Target: Transposase IS200-like domain-containing protein, from Bacteria (the sequence may be a single domain of it).

Target sequence: MNMPRRTLDSDTYYHVYNRGYNKQTLFYKNHDYERFLNKLIDLKPAYKSLSIKCFCVLPNHFHLLLIDIASENHPGMTISKFMNRLQVAYARYFSERYGSKLNPGLKSPVFEGRFKAKEVLDEAYLSQLVNYIEGNAVKHEIVSDIKHWPYTSWEPGKTFSLEKDFFADFD

Starting binder: MDEERVEELFEELSRNPHPPGSAEINTRMNRELARRAEERGLDPEDDDFSEEEFYEAMREAIREYLESL

Predicted complex (target, then binder):
Amino acid sequence: MNMPRRTLDSDTYYHVYNRGYNKQTLFYKNHDYERFLNKLIDLKPAYKSLSIKCFCVLPNHFHLLLIDIASENHPGMTISKFMNRLQVAYARYFSERYGSKLNPGLKSPVFEGRFKAKEVLDEAYLSQLVNYIEGNAVKHEIVSDIKHWPYTSWEPGKTFSLEKDFFADFD
Amino acid sequence: MDEERVEELFEELSRNPHPPGSAEINTRMNRELARRAEERGLDPEDDDFSEEEFYEAMREAIREYLESL
């Protein structure tokens, strides 16, 4: 029996993250990052109440900051369903592209279990967490400056806003 | 000693994620969280910190940054 999908409250910000199974690299080439981010874009129309506030995708893990803005205040499955579809889609792509060469002999999971989600209840913490998430490539010494990592929601001259959805203009 | 300046920059980060110096503060922040995770026998690449731990680490990172100037 599969474990039930988690219910993550609507109108609550969540810091959502996961990493490769056994710390494996998830993203080897530019196309791998683009596949993951394009899937985010492709899924958004099916999850119109979902807002993605910021992200950073790194070689062996990713971070998202999400909120499900529900008009009727029902307990939401939107974040859980979105994350499951995103991870399943990327895991299939990763396995088809790398499975026989990186994990010969046995199929293994792509991700380290279920994604993690932590509630974010304070706007001051939310702002500082955006700094943490968008600058994570600097944290891991992949780059010396945030502007040199393309797989983050940070953009020069763009002002962060809690009221903006980073992917609002995508179909 | 520099606690007033620490709180000023802490409050700035609470309104603007990327003020001047924020990348240097981010680096120190992540080193501090990693140190705390190691002391607890946890994986420093996991983000298993509370808001209180995050804030404590952020203040320490700001303090160390300001002392480095």

Every structure and effect below is computed, not measured: each verdict rests on how favorably a structure prediction model rated the interface.

## Mutant 1: Phe10Met, Phe49Met, Phe54Trp

This triple mutant, built on the starting design as the first incumbent, was predicted to be strongly damaging, and none of its mutations was kept. In the incumbent, Phe10 on helix 1 packed against target Gln128, and its backbone hydrogen-bonded to the same residue. Phe49, in the loop before helix 3, lay against target Tyr132, while Phe54 on helix 3 covered target Tyr125, Gln128, Leu129 and Tyr132. The mutant's pose was too uncertain to read new contacts. Disturbing three aromatic contacts at once may explain the drop, but the share of each mutation is unknown.

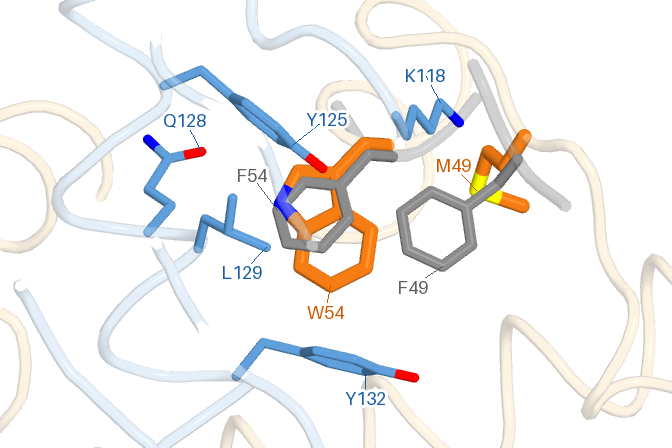
Close-up of Phe54Trp and Phe49Met, with the old side chains in gray, the new ones in orange and target residues Lys118, Tyr125, Gln128, Leu129 and Tyr132 in blue. These views use one predicted model apiece and draw its polar contacts as dashes; some don't hold up in repeat predictions, and the text doesn't count them.

## Mutant 2: Thr27Val

This mutation was predicted to be tolerated, with binding about level with the incumbent, which stayed unchanged. Thr27 sits on helix 2, where it made only slight contact with target Val138. Valine packed against Val138 more firmly, and neighboring binder residue Asn26 gained packing on target Asn131. The swap put a nonpolar side chain beside a nonpolar target residue, which is sensible chemistry, but the added contact was probably too small to matter by itself.

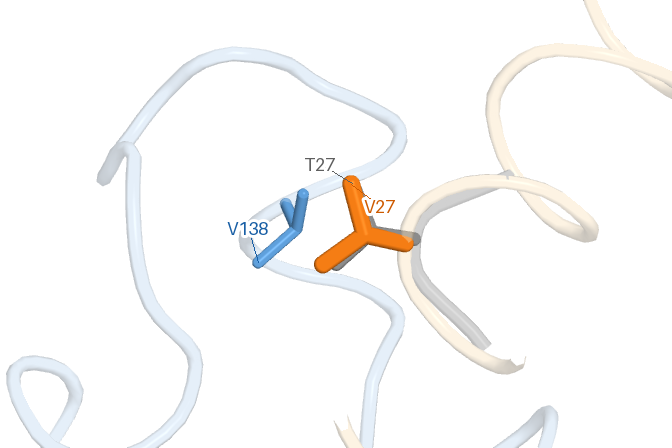
Close-up of Thr27Val near target Val138, with the old binder laid onto the new pose.

## Mutant 3: Phe10Glu, Arg31Ala, Glu51Gln

Together these mutations were predicted to diminish binding, so the incumbent stood. Phe10 had packed on target Gln128. Arg31, on helix 2, had no steady partner on the target. Glu51, at the start of helix 3, used its side chain to hydrogen-bond the backbone of target Leu121 and packed on Tyr125, although it also sat near the like-charged Asp122. No trustworthy contacts could be assigned to the replacements. Losing the aromatic ring at position 10 is one plausible cause, but the trial does not separate it from the other two changes.

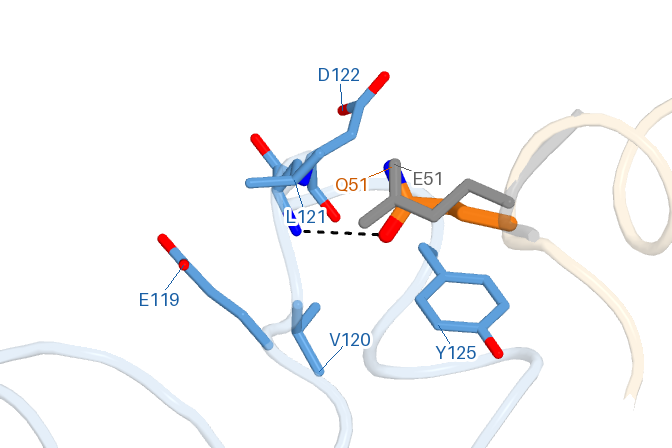
Close-up of Glu51Gln with target residues Glu119, Val120, Leu121, Asp122 and Tyr125.

## Mutant 4: Ala23Arg

This single mutation was predicted to boost binding by a large margin, and Arg23 was carried forward in a new incumbent. Ala23, on helix 2, had only grazed target Val138. Arginine formed a salt bridge with target Asp145 and packed on Ile146, Lys147 and Trp154, despite lying close to the like charge of Lys147. Nearby, binder Thr27 and Asn30 gained hydrogen bonds to the backbones of target Ile146 and Asn131, while Phe10 lost its packing on Gln128. The likely reason for the gain is that a long, positive side chain could both pair with the acidic Asp145 and cover its neighbors.

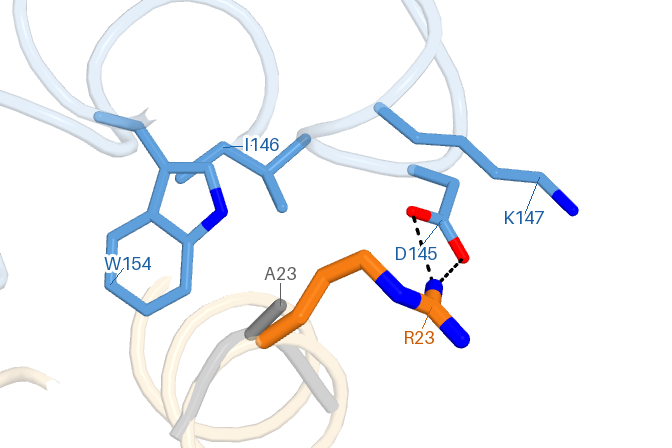
Close-up of Ala23Arg with target residues Asp145, Ile146, Lys147 and Trp154, with the old binder laid onto the new pose.

## Mutant 5: Arg23Tyr, Asp43Asn

The pair was predicted to be severely damaging, and Arg23 and Asp43 were retained. Tyr23 still packed on target Asp145, Ile146 and Trp154, but it had no charge with which to keep the salt bridge to Asp145. In the loop after helix 2, Asp43 had formed a salt bridge with target Lys23; the neutral Asn43 hardly met that lysine. The binder's Glu45 also lost its salt bridge with target Arg19. Weakened charge pairing is a reasonable explanation, though the two mutations cannot be ranked.

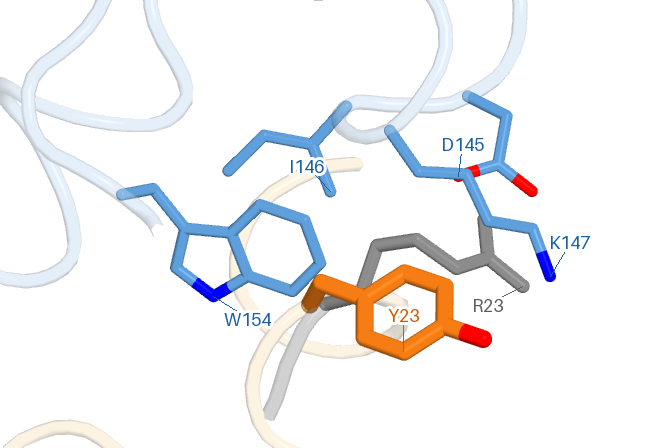
Close-up of Arg23Tyr with target residues Asp145, Ile146, Lys147 and Trp154, with the old binder laid onto the new pose.

## Mutant 6: Arg23Lys, Arg31Met, Pro44Val

Predicted binding fell with this combination, and the incumbent was unchanged. Lys23 preserved the salt bridge to target Asp145 and the packing on Ile146 and Trp154, but not the contact with Lys147. Arg31, which in this incumbent hydrogen-bonded the backbone of target Ser144, became a methionine with only a glancing contact to Val138. In the loop, Val44 kept the backbone hydrogen bond to target Lys139 and added one to His140. Losing the polar contact at position 31 may have contributed, since methionine's side chain cannot replace it, but the effect was not isolated.

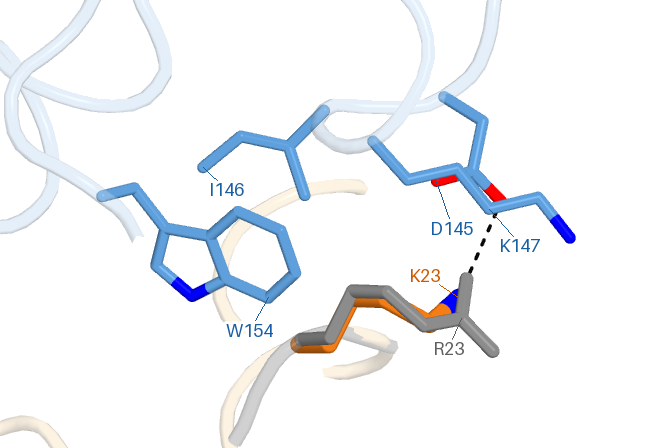
Close-up of Arg23Lys with target residues Asp145, Ile146, Lys147 and Trp154.

## Mutant 7: His18Met, Asn26Gln, Met58His

This mutant was predicted to be highly damaging, and all three original residues stayed. His18, in the loop after helix 1, had hydrogen-bonded target Glu134 and packed on Trp154. Asn26, on helix 2, had hydrogen-bonded both the side chain and the backbone of target Asn131. Met58, on helix 3, had packed on Gln128 and Asn131. The new arrangement was too uncertain to interpret. Methionine could not reproduce the side-chain hydrogen bond of His18, which may be part of the cause.

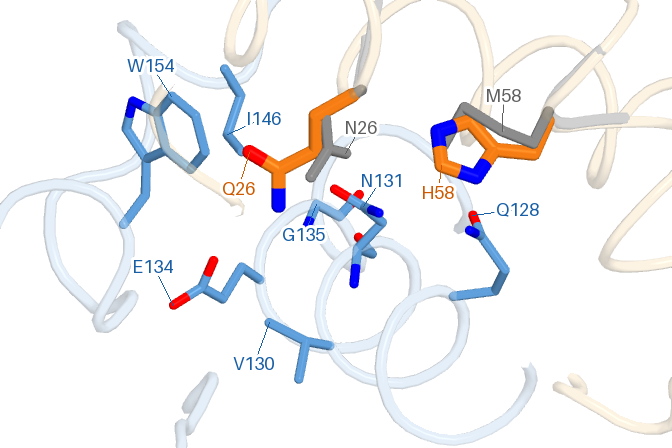
Close-up of Asn26Gln and Met58His with target residues Gln128, Val130, Asn131, Glu134, Gly135, Ile146 and Trp154, with the variant laid onto the earlier design's pose.

## Mutant 8: Leu33Tyr

Alone, this mutation was predicted to be severely damaging, so Leu33 remained. On helix 2, leucine had packed on target Tyr132. Tyrosine kept that contact and added one with target Lys139, so the local contacts do not account for the fall. Elsewhere, binder Phe49 lost its packing on Tyr132 and His18 lost its packing on Trp154. The larger ring may have been poorly accommodated, at the expense of neighboring contacts.

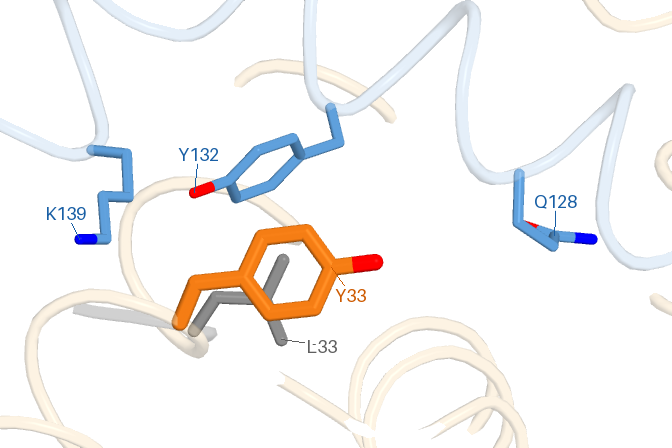
Close-up of Leu33Tyr with target residues Gln128, Tyr132 and Lys139.

## Mutant 9: Met58Thr

Here the mutation was predicted to be tolerated, leaving binding essentially unchanged, and Met58 stayed in the incumbent. On helix 3, methionine had packed on target Gln128 and Asn131. Threonine gave up the Asn131 contact but hydrogen-bonded Gln128 while still packing on it. A polar contact may have roughly made up for the lost packing, so this position appeared able to accept more than one kind of side chain.

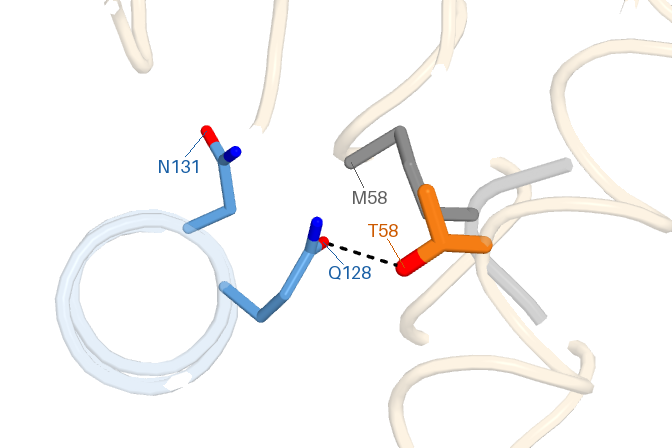
Close-up of Met58Thr with target residues Gln128 and Asn131.

## Mutant 10: Asn30Thr, Phe49Met, Met58Leu

The combination was predicted to diminish binding greatly, and nothing was carried forward. Asn30, on helix 2, had hydrogen-bonded the backbone of target Asn131 and packed on Gly135, Val138 and Lys139. Phe49 had packed on Tyr132 and Lys139, and Met58 on Gln128 and Asn131. The mutant's pose was not dependable enough to show which of these contacts survived. Threonine is shorter than asparagine and may have covered less of the target at position 30, but blame cannot be assigned.

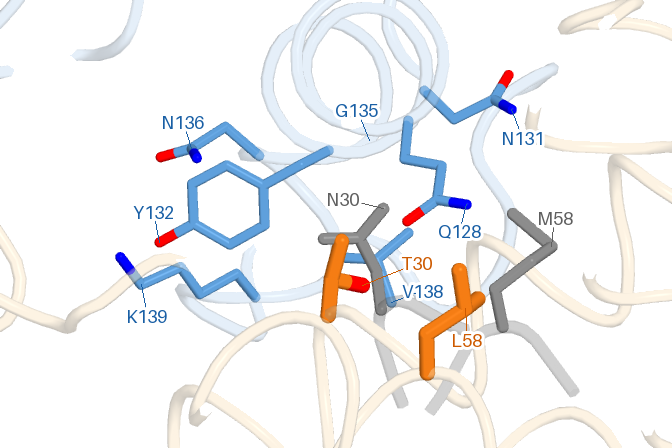
Close-up of Asn30Thr and Met58Leu with target residues Gln128, Asn131, Tyr132, Gly135, Asn136, Val138 and Lys139.

## Mutant 11: Phe49Pro, Phe54Ile

This pair was predicted to be advantageous, and both Pro49 and Ile54 entered the new incumbent, alongside Arg23. In the loop, Pro49 kept the packing on target Tyr132 but lost that on Lys139. On helix 3, Ile54 still packed on Tyr125, Gln128 and Tyr132, though no longer on Leu129. Binder Leu13 gained a backbone hydrogen bond to target Ser127, while Glu45 lost its salt bridge with Arg19. The contact list does not clearly explain the gain; smaller nonpolar side chains may simply have fitted better. Neither mutation was tested alone.

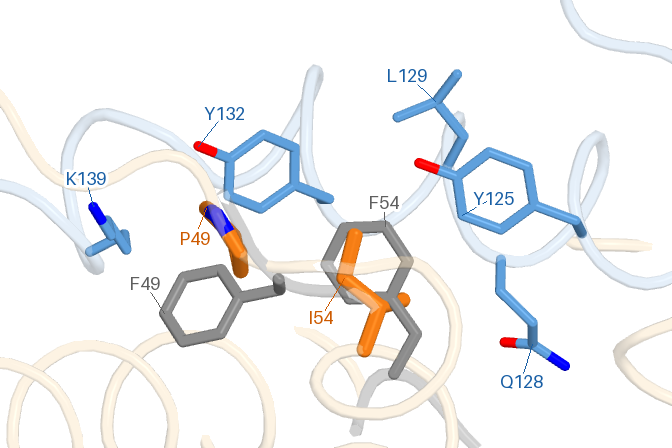
Close-up of Phe54Ile and Phe49Pro with target residues Tyr125, Gln128, Leu129, Tyr132 and Lys139.

## Mutant 12: Phe10Ala, Ala34Ile, Glu45Asn

Predicted to be strongly damaging, this mutant left the incumbent in place. Ala10 lost the packing that Phe10 had made on target Gln128. Ile34, on helix 2, met the same target residues as alanine had, Lys139 and Glu141. In the loop, Asn45 exchanged a hydrogen bond with target Asn60 for one with His140. Binder Tyr55 also lost its hydrogen bond to Asp122. The small alanine at position 10 probably left part of Gln128 uncovered, although the other mutations may have contributed.

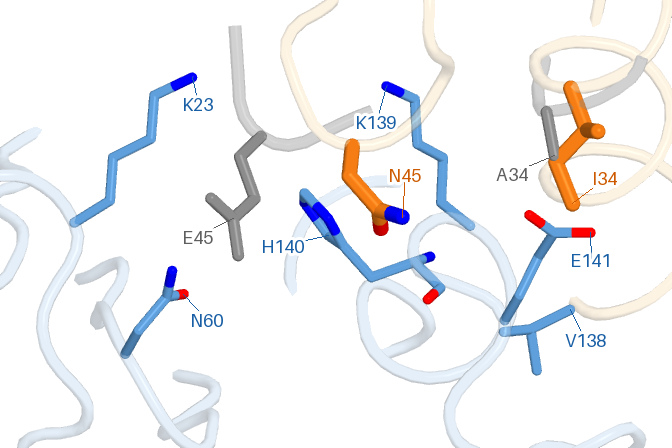
Close-up of Ala34Ile and Glu45Asn with target residues Lys23, Asn60, Val138, Lys139, His140 and Glu141.

## Mutant 13: Ser14Met, Pro49Asn

Together the two mutations were predicted to be damaging, and Ser14 and Pro49 stayed. On helix 1, Ser14 had packed on target Ala124 and hydrogen-bonded Gln128. Met14 kept the packing but lost that hydrogen bond, gaining a backbone one to Ser127. Asn49 still packed on Tyr132 and added hydrogen bonds to Tyr132 and Lys139. Those gains evidently did not compensate for the losses, which included the Tyr55 hydrogen bond to Asp122. Losing serine's polar contact is a possible cause, but not an isolated one.

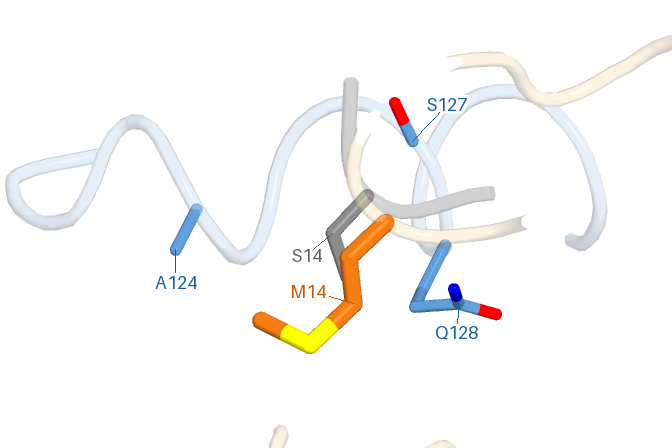
Close-up of Ser14Met with target residues Ala124, Ser127 and Gln128.

## Mutant 14: Phe10Tyr

By itself, this mutation was predicted to diminish binding, so Phe10 was retained. Tyrosine kept the packing on target Gln128 and even added a hydrogen bond to it. Across the interface, however, binder Tyr55 lost its hydrogen bonds to target Asp122 and the Tyr125 backbone, along with its packing on Tyr125. The extra polar group may have favored a slightly different placement of the binder, costing more on helix 3 than it gained on helix 1.

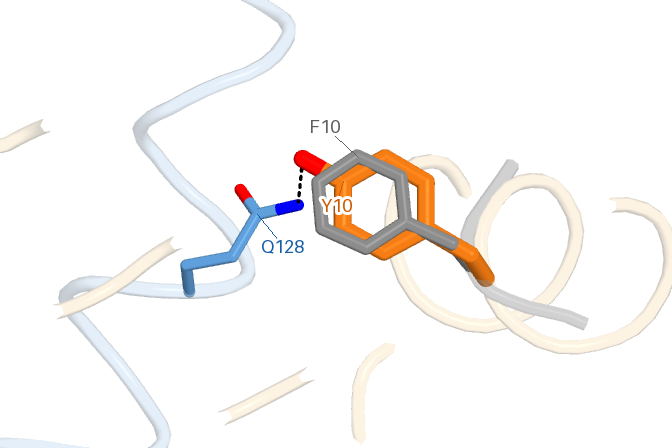
Close-up of Phe10Tyr with target residue Gln128.

## Mutant 15: Thr27Val, Asn30Gln, Glu45Asp

This triple mutant was predicted to boost binding, and Val27, Gln30 and Asp45 all joined the new incumbent. Val27 gave up a hydrogen bond to the backbone of target Ile146 but packed on Val138, Asp145 and Ile146. Gln30 hydrogen-bonded the backbones of Asn131 and Tyr132 while keeping its packing on Gly135, Val138 and Lys139. Asp45 kept the hydrogen bond to Asn60, packed on Lys23 and gained a backbone hydrogen bond to Arg19. Better nonpolar cover around Val27 may have helped, but the credit belongs to the set.

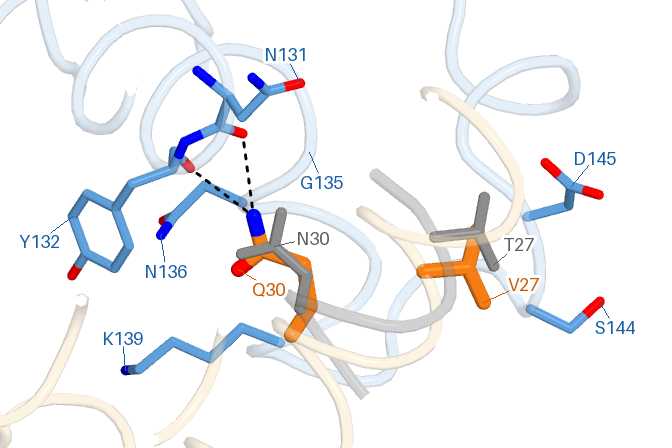
Close-up of Asn30Gln and Thr27Val with target residues Asn131, Tyr132, Gly135, Asn136, Lys139, Ser144 and Asp145.

## Mutant 16: Phe10Leu, Ser14Thr

The pair was predicted to be damaging, and the incumbent kept both original residues. Leu10 made only faint contact with target Gln128, where Phe10 had packed properly. Thr14 preserved serine's packing on Ala124 and hydrogen bond to Gln128, and added a backbone hydrogen bond to Ser127. Binder Pro17 lost its packing on Val130 and its backbone hydrogen bond to Asn131. The missing aromatic ring at position 10 is the likelier local weakness, though the mutations were not separated.

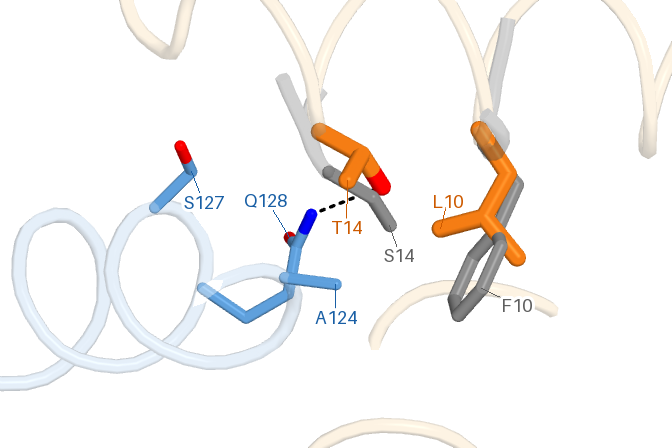
Close-up of Ser14Thr and Phe10Leu with target residues Ala124, Ser127 and Gln128.

## Mutant 17: Arg15Asn, Leu33Glu, Ile54Tyr

This mutant was predicted to be severely damaging, and none of its mutations was adopted. Position 15, on helix 1, made only marginal contact with target Ser127 before and after. Glu33 still packed on Tyr132 and Lys139. Tyr54 packed on Tyr125, Gln128 and Tyr132 and added a hydrogen bond to the Gln128 backbone. Direct contacts therefore do not explain the large loss. Placing a charge where nonpolar Leu33 had met Tyr132 may have been unfavorable, but this remains a guess.

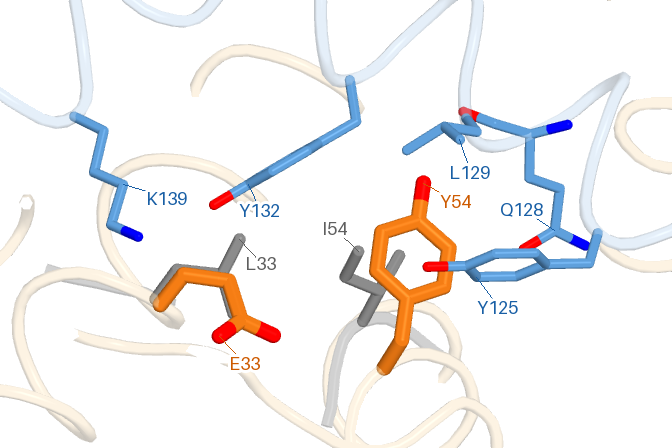
Close-up of Ile54Tyr and Leu33Glu with target residues Tyr125, Gln128, Leu129, Tyr132 and Lys139.

## Mutant 18: Pro17Leu, Ser22Ala, Asp47Thr

Predicted binding diminished with these three mutations, and the incumbent was kept. Pro17, in the loop after helix 1, had packed on target Ser127, Val130 and Phe160 and made a backbone hydrogen bond to Asn131; Leu17 merely brushed Thr159. Ser22, on helix 2, had little contact to lose. Asp47, in the loop before helix 3, had formed a salt bridge with Lys139, which the uncharged Thr47 could not form. The lost packing and charge pairing plausibly both mattered.

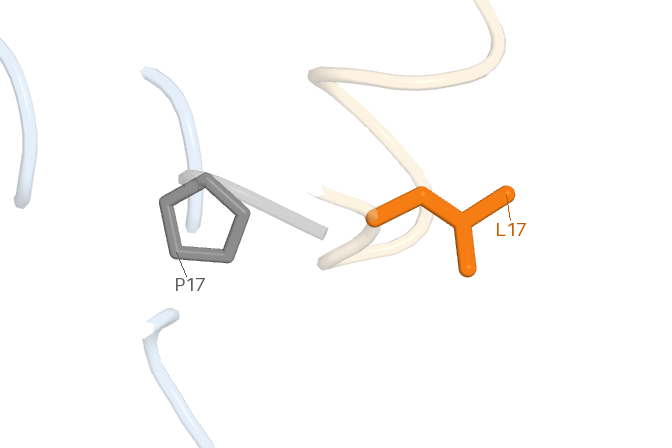
Close-up of Pro17Leu, with the old binder laid onto the new pose and no target residue close enough to be drawn.

## The final incumbent

The best design was the mutant 15 incumbent, carrying Ala23Arg, Thr27Val, Asn30Gln, Glu45Asp, Phe49Pro and Phe54Ile. It was predicted to bind far better than the starting design.

Final binder: MDEERVEELFEELSRNPHPPGSREINVRMQRELARRAEERGLDPDDDDPSEEEIYEAMREAIREYLESL

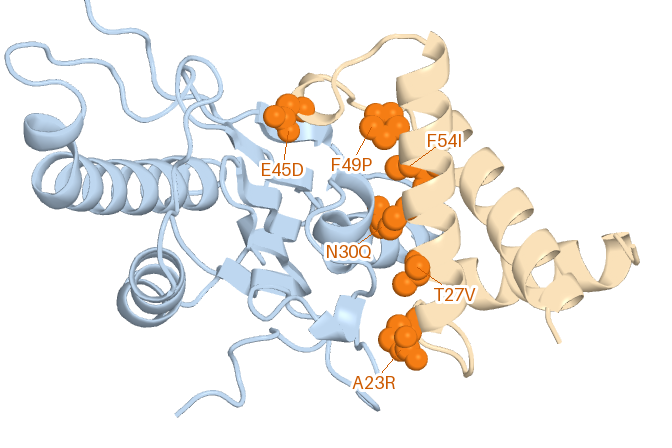
The whole final complex, with the target in pale blue, the binder in pale orange and the side chains that differ from the start as orange spheres.

## What this target wants from a binder

The clearest preference in the predictions was for arginine at position 23, facing target Asp145, Ile146 and Trp154. Alanine there was far weaker, and the mutants carrying tyrosine or lysine also fell, though with other mutations present. Beside it, valine at 27 was neutral alone and part of a favorable set later.

Position 10 favored phenylalanine against Gln128: tyrosine alone was worse, and every combination replacing this ring lost ground. Position 33 favored leucine against Tyr132; tyrosine alone was strongly disfavored, and glutamate appeared in a poor combination. Isoleucine at 54 and proline at 49 were favored as a pair, while position 58 accepted methionine or threonine.

Polar side chains suited Asn26 and Gln30, which reach the backbone around Asn131, and the acidic loop from Asp43 to Asp48 suited the target's Arg19, Lys23, Lys118 and Lys139. The predictions favor keeping those charges, keeping Pro17 and Ser14, and avoiding bulk at position 33. They also caution against counting contacts alone, since several mutants gained contacts and still lost predicted binding.